Mutating a nanobody against thymidylate synthase

The target was thymidylate synthase from Bacteroidota, with the sequence: MNTRPLLLEEENLSYAWRRALESTLNNSPHEITPLIVTLTKFEECSNVREILDSHLQSNRLASIQTVSETIFPNSLYQFLGQNRSELYKEYVKNLPRIKKIDSSNRNGTYFERLIAFDGKDKKINQLEIIISSLKNKNIKRRSKLQASIFDPQKDHTNRPFQGFPCLQHITFFQSTNGGLVMNSFYAVQYLYRRAYGNWLGLINLGKFVANELQIEFERFNCYVGVEHLDHLTKVEAQDLLAKLYN

The starting nanobody, numbered sequentially and not by an antibody scheme, was: DVQLVESGGGLVQPGGSLRLSCAASGFTLSSYSMGWFRQAPGKEREFIGAISSRSGNTFYAVSVKGRFTISRDNSKNTLYLQMNSLRPEDTAVYYCAATRGGRLIEEEDYQYWGQGTLVTVSS

Co-folded model of the target and the binder:
Amino acid sequence: MNTRPLLLEEENLSYAWRRALESTLNNSPHEITPLIVTLTKFEECSNVREILDSHLQSNRLASIQTVSETIFPNSLYQFLGQNRSELYKEYVKNLPRIKKIDSSNRNGTYFERLIAFDGKDKKINQLEIIISSLKNKNIKRRSKLQASIFDPQKDHTNRPFQGFPCLQHITFFQSTNGGLVMNSFYAVQYLYRRAYGNWLGLINLGKFVANELQIEFERFNCYVGVEHLDHLTKVEAQDLLAKLYN
Amino acid sequence: DVQLVESGGGLVQPGGSLRLSCAASGFTLSSYSMGWFRQAPGKEREFIGAISSRSGNTFYAVSVKGRFTISRDNSKNTLYLQMNSLRPEDTAVYYCAATRGGRLIEEEDYQYWGQGTLVTVSS
Repeated sequence: MNTRPLLLEEENLSYAWRRALESTLNNSPHEITPLIVTLTKFEECSNVREILDSHLQSNRLASIQTVSETIFPNSLYQFLGQNRSELYKEYVKNLPRIKKIDSSNRNGTYFERLIAFDGKDKKINQLEIIISSLKNKNIKRRSKLQASIFDPQKDHTNRPFQGFPCLQHITFFQSTNGGLVMNSFYAVQYLYRRAYGNWLGLINLGKFVANELQIEFERFNCYVGVEHLDHLTKVEAQDLLAKLYN
Repeated sequence: DVQLVESGGGLVQPGGSLRLSCAASGFTLSSYSMGWFRQAPGKEREFIGAISSRSGNTFYAVSVKGRFTISRDNSKNTLYLQMNSLRPEDTAVYYCAATRGGRLIEEEDYQYWGQGTLVTVSS
């Protein structure tokens, strides 16, 4: 069958990823256009995650953890005792090392764009604007609750390959139940190499914002314009998929 | 029948530690965000801390942050409050509570409440 839109609603990130992999293999080309993923809980299946991470390691590719940390540096946040001011400071200090570890980060990281976006005269911490706005009950404009990663000044290039930034935009709102809802938007996402880590990183970002607001993280939504199998042949992906269902 | 039953209260010396338990029955603990509150004699009930159902985030009142730790054991359907470095001003009746709402520090949003357990910090 040709590619068709797909909506996945899951409570488990690992199962959402596995279903996306299965769906890409049923298409020609091996893509989903678009994929929409909704997670209402943020559980993982250790078997699925361990198999994928081992498979990535055998191909000398970045781990799920490494990919997730480019969106939200959860390990640093926990190490700093969940102090967001120190998180912003220490992350910016560590950027040169982060860019050396993974060459796909040479043009920046997603968290860098969120907290240190190049403005006219200064770096803009868009994430702090969102958190401060949600804390201020007098500010009711929901369209303020957004952050851009895509920067037209930097990211419109004629290069045949440019891996950053595929994540373009995020938005937040507080539902009528009082919990946080997060939306994210990808132009293209690489299912095998990046998607699991990307979704985990976004979940950790949502948990961070909800933690700083002292509210529940209620739901995560991700729109992906093109979800591409990436890296694997059909046979290799079928073999991986078989292992993931055992 | 939904029930929350606190236990583990008692007399402890200043600087000591105590662990409170909250056993849930009639519902699955992991489906609710859970909170701890306390009420000292002659005072209003105050928020101590909470653990969110979906994210697992924990939150603490300034007065207890760094000294108290909330955890849960879903297999035992039980919520815990570990209290360290206890002070005389921690003397209160401690309550656990459950909510399906997203506002975790608002006591009026909590649907189910335990009976409370007395903690006395005195030499």

All structures and binding outcomes here were predicted from modelled interfaces, and none was measured.

The first design carried S33->N + S53->K + R100->N, and it came out far behind the starting nanobody in the prediction. Originally, binder S53 in CDR2 hydrogen-bonded to target E216 through both backbone and side chain, while S33 in CDR1 grazed the same glutamate. In CDR3, the R100 backbone bonded to target N177. The mutant could not be placed reliably on the target, so no particular lost contact could be blamed. The starting nanobody remained the baseline.

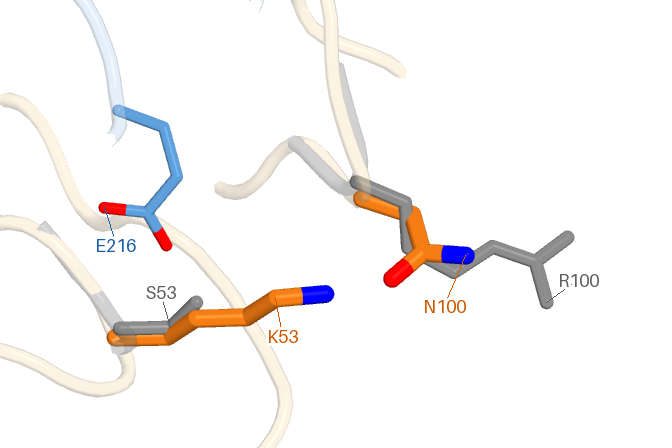
S53->K and R100->N are laid onto the earlier pose near target E216, with old side chains in gray, new ones in orange and target residues in blue. Throughout, dashed lines are the polar contacts of just the one model drawn; the text follows the consensus of the predictions, so the two can differ.

With S52->A alone, the modelled interface improved. This CDR2 serine had hydrogen-bonded to target E216, and alanine packed against that residue instead. Nearby, binder S55 gained backbone and side-chain hydrogen bonds to E216, although binder R54 lost its bond to the backbone of target E218. Removing the hydroxyl probably let the loop settle so that another serine could satisfy the glutamate. A52 entered the baseline.

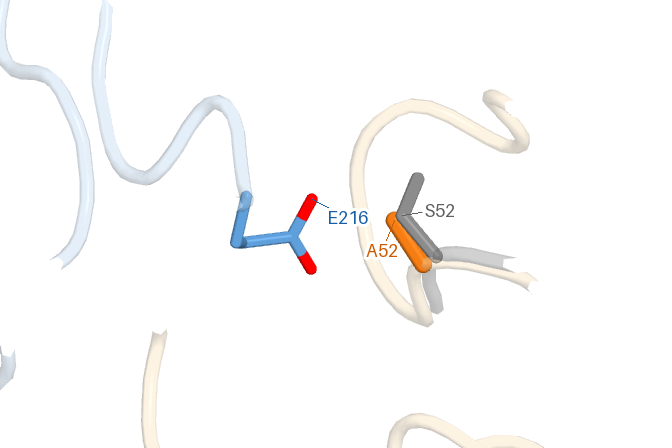
S52->A is shown beside target E216.

The next design, S53->R + T58->I + I105->T, was expected to enhance affinity. Arginine at binder position 53 gave up the side-chain hydrogen bond to target E216 but kept the backbone one, so the serine hydroxyl was evidently dispensable. I58 only brushed target N211, as threonine had, and T105 in CDR3 rested against target Q214, as isoleucine had. Binder F59 gained packing against target I215. That added nonpolar contact may have helped, but no single mutation could be credited. All three were carried forward.

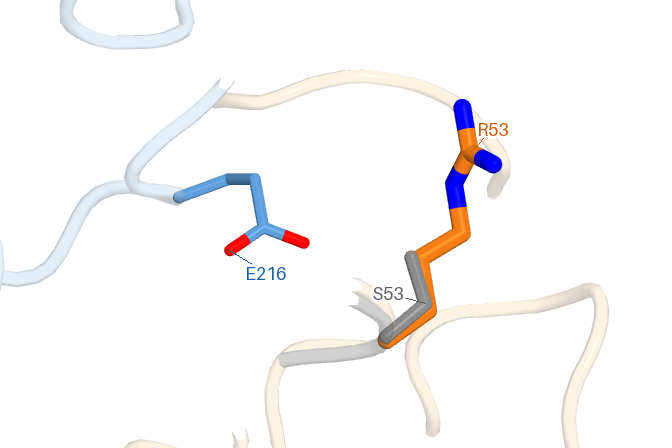
S53->R is shown with target E216.

S31->D + R100->T + Q111->D came out ahead in the prediction. Binder S31 in CDR1 had made no lasting contact, whereas aspartate formed a salt bridge with target K41. In CDR3, T100 preserved the backbone hydrogen bond to target N177, and position 111 had no steady contact before or after. Pairing a carboxylate with the lysine was the most visible explanation, although the mutations were not separated and each also made the binder more negative. This design became the baseline.

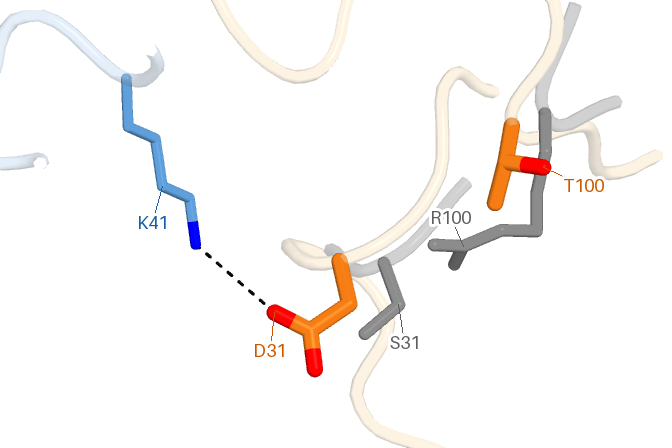
R100->T and S31->D are shown with target K41.

On introducing G102->L in CDR3, the modelled interface deteriorated sharply. Glycine had made backbone-to-backbone hydrogen bonds with target N177 and E216. Leucine kept the E216 bond and packed against target N177, G179, E216 and E218, and binder R54 regained its bond to E218. However, both position 102 and binder T100 lost their hydrogen bonds to N177. The side chain probably propped the loop away from a surface that glycine could approach closely, and the extra packing did not compensate. G102 was retained.

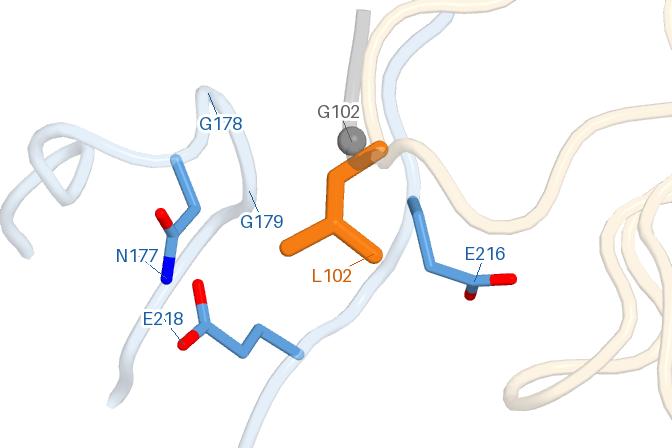
G102->L is shown among target N177, G178, G179, E216 and E218.

R54->F + N57->H + G102->Q was expected to reduce affinity greatly. In the baseline, binder R54 hydrogen-bonded to the backbone of target T40 and lay against T40, E216 and E218. Binder N57 bonded to the backbone of target K207 and packed against N211. The mutant yielded no trustworthy binding arrangement. Phenylalanine lacks arginine's side-chain hydrogen-bond donors, and glutamine again added bulk at position 102, so there were several plausible causes. The baseline stood.

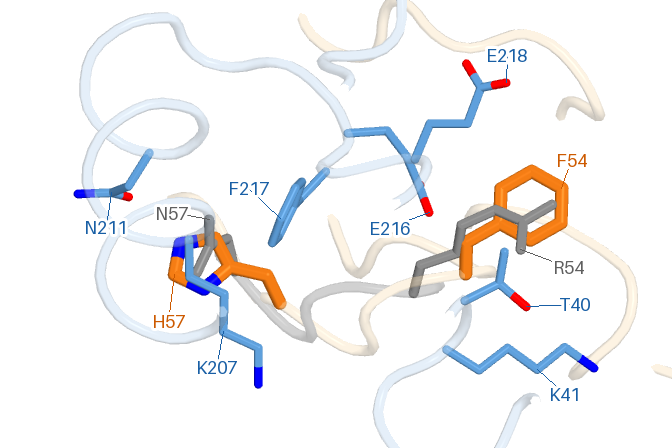
R54->F and N57->H are shown with target residues including T40, K207, N211, E216 and E218.

The single mutation E108->S put the next design ahead in the prediction. Neither residue at this CDR3 position touched the target consistently, so the contacts did not explain the gain. Removing a negative charge might have eased longer-range repulsion from a site containing target E216 and E218, or altered the loop's preferred shape. S108 joined the baseline.

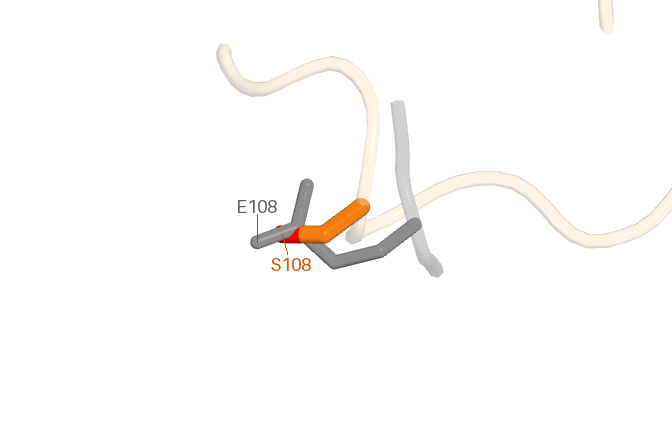
E108->S is shown with no target residue close enough to be drawn.

With R53->G + R54->K + S55->G in CDR2, the modelled interface deteriorated badly. Binder G53 lost the backbone hydrogen bond to target E216. K54 kept its contacts with E216 but, despite conserving the positive charge, lost those with target T40 and E218. G55 gave up serine's bonds to E216 and its packing against target F217, leaving only glancing contacts. Binder N57 also switched its hydrogen bonding from target K207 to N211 and I215. The glycines probably loosened the loop, which would explain how side-chain changes could cost backbone bonds. None of these mutations was kept.

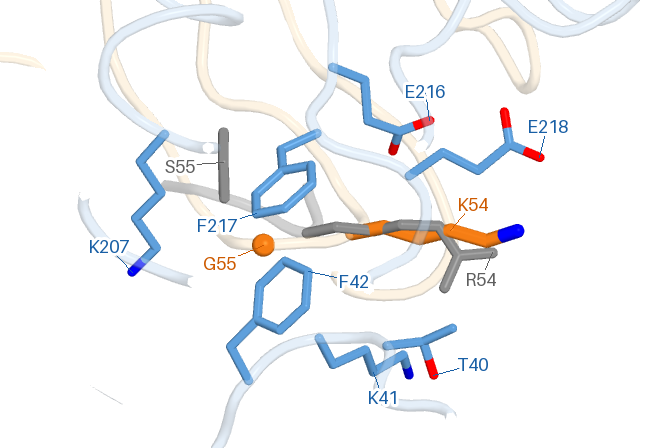
R54->K and S55->G are shown with target residues including T40, E216, F217 and E218.

R53->Y left the predicted affinity essentially unchanged. Tyrosine retained the backbone hydrogen bond to target E216 and added packing against target K41, with no net benefit. Serine, arginine and tyrosine had now all supported that bond, suggesting that this binder position contributed mainly through its backbone. The baseline kept R53.

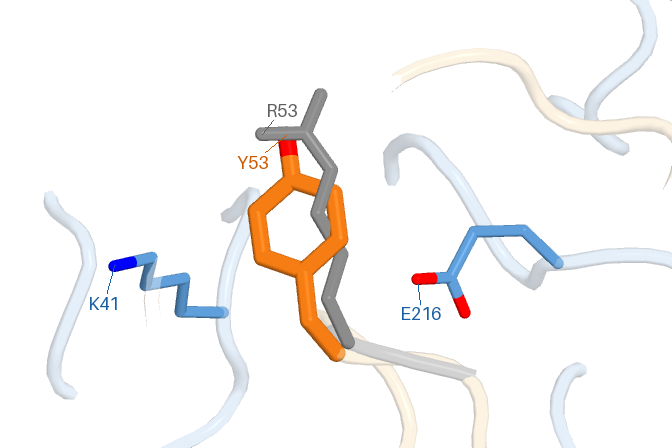
R53->Y is shown beside target K41 and E216.

The design bearing S33->D + R53->H + R54->S fell far behind in the prediction. No dependable model of its complex emerged, leaving only the old contacts to reason from. Serine was probably too short to replace binder R54 across target T40, E216 and E218. Aspartate at binder position 33 would also have put a negative charge near E216 just as two neighbouring arginines were removed. The baseline was unchanged.

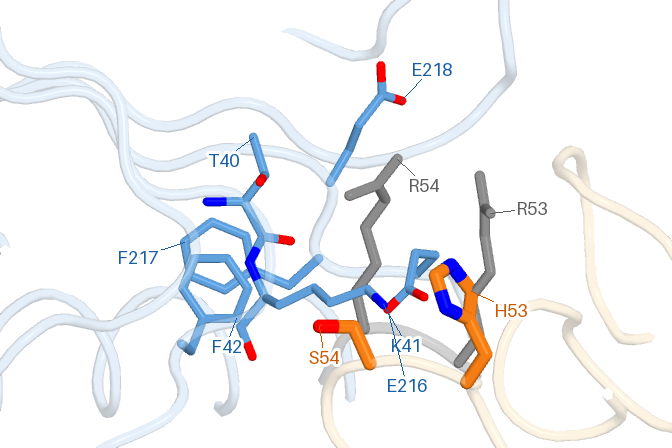
R54->S and R53->H are laid onto the earlier pose near target T40, K41, F42, E216, F217 and E218.

F59->W + R103->M + T105->L was expected to reduce affinity substantially. Tryptophan kept binder F59's packing against target N211, Q214 and I215 and added hydrogen bonds to N211. In CDR3, M103 lay against target G178, as arginine had, and also reached I215, while L105 still met target Q214. These contacts did not account for the result. A bulkier ring or the loss of polar CDR3 side chains may have carried a cost, and the design was set aside.

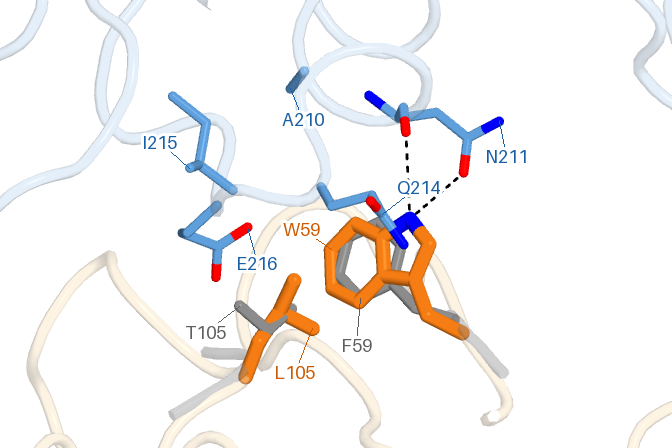
F59->W and T105->L are shown with target A210, N211, Q214, I215 and E216.

For A52->K + G102->R + T105->Q, the modelled interface deteriorated severely. Binder A52 and G102 had both sat directly against target E216, and T105 against target Q214. Positive side chains might seem natural partners for a glutamate, but the mutant found no convincing placement. Most likely, lysine and arginine were too long for the spaces that alanine and glycine had occupied. The baseline again stood.

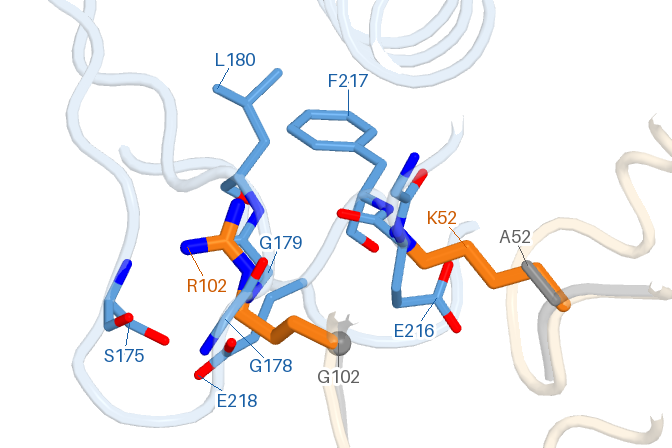
G102->R and A52->K are laid onto the earlier pose among target residues including G178, G179, E216 and E218.

The combination I58->Q + F59->H + G102->H came out far behind in the prediction. Its position on the target was too uncertain for new contacts to be assigned. Binder I58 had only skimmed target N211, but histidine at 59 made a packing ring more polar, and histidine at 102 may have disrupted backbone bonding to target N177, as leucine had. The mutations were discarded.

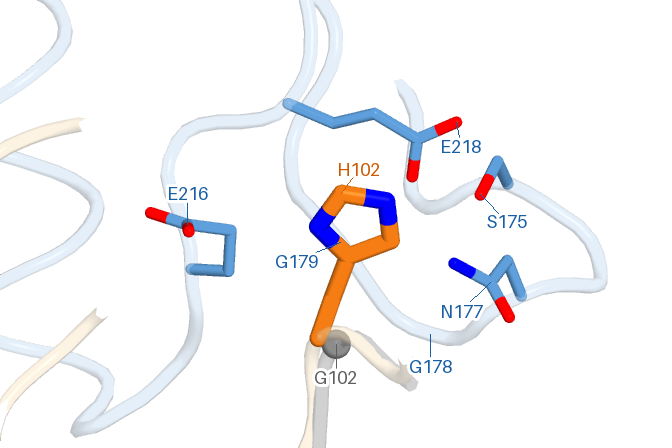
G102->H is laid onto the earlier pose near target S175, N177, G178, G179, E216 and E218.

I58->T + S108->E + D111->E was expected to reduce affinity markedly. Binder position 58 still only grazed target N211, and positions 108 and 111 still lacked steady contacts. Binder N57 lost its packing against N211, a small change that hardly explained so large a decline. Restoring E108 reversed a mutation that had helped on its own and so probably contributed, but its share could not be isolated. The baseline was retained.

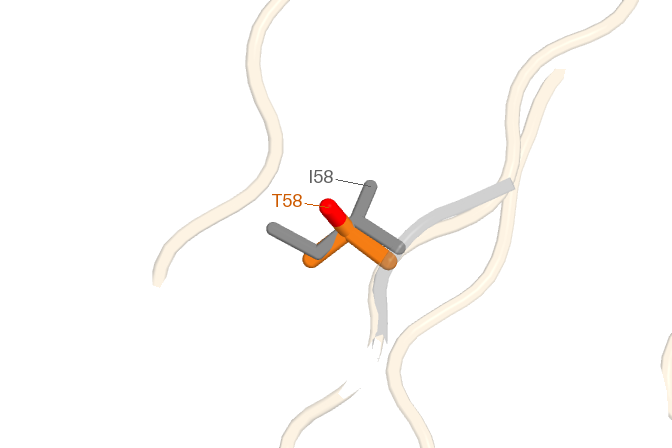
I58->T is shown with no target residue near enough to be drawn.

The best design overall therefore carried S31->D + S52->A + S53->R + T58->I + R100->T + I105->T + E108->S + Q111->D. It had a confidently modelled interface and came out far ahead of the starting nanobody in the prediction. Its sequence was: DVQLVESGGGLVQPGGSLRLSCAASGFTLSDYSMGWFRQAPGKEREFIGAIARRSGNIFYAVSVKGRFTISRDNSKNTLYLQMNSLRPEDTAVYYCAATTGGRLTEESDYDYWGQGTLVTVSS

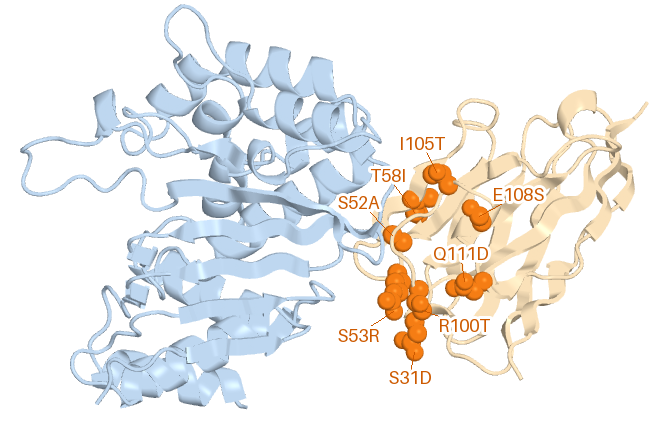
The whole final complex is shown with the target in pale blue, the binder in pale orange and the side chains that differ from the start as orange spheres.

The predictions favored a binder that surrounded target E216 with CDR2 and CDR3, relying heavily on backbone hydrogen bonds. In CDR2, this meant a small alanine at 52, arginine at 54 reaching target T40 and E218, serine at 55 bonding to E216, asparagine at 57 bonding to target K207, and phenylalanine at 59 against target N211, Q214 and I215. Of these, only position 52 was tested alone. In CDR3, glycine at 102 allowed backbone pairing with target N177 and E216, and serine was preferred to glutamate at 108. An aspartate at binder position 31 facing target K41 accompanied a gain, while binder positions 53, 100 and 105 each held their main contact with more than one side chain. The predictions disfavored bulk at 102, even when it added contacts, along with combinations that replaced R54 or F59, put lysine at 52 or introduced glycines into CDR2.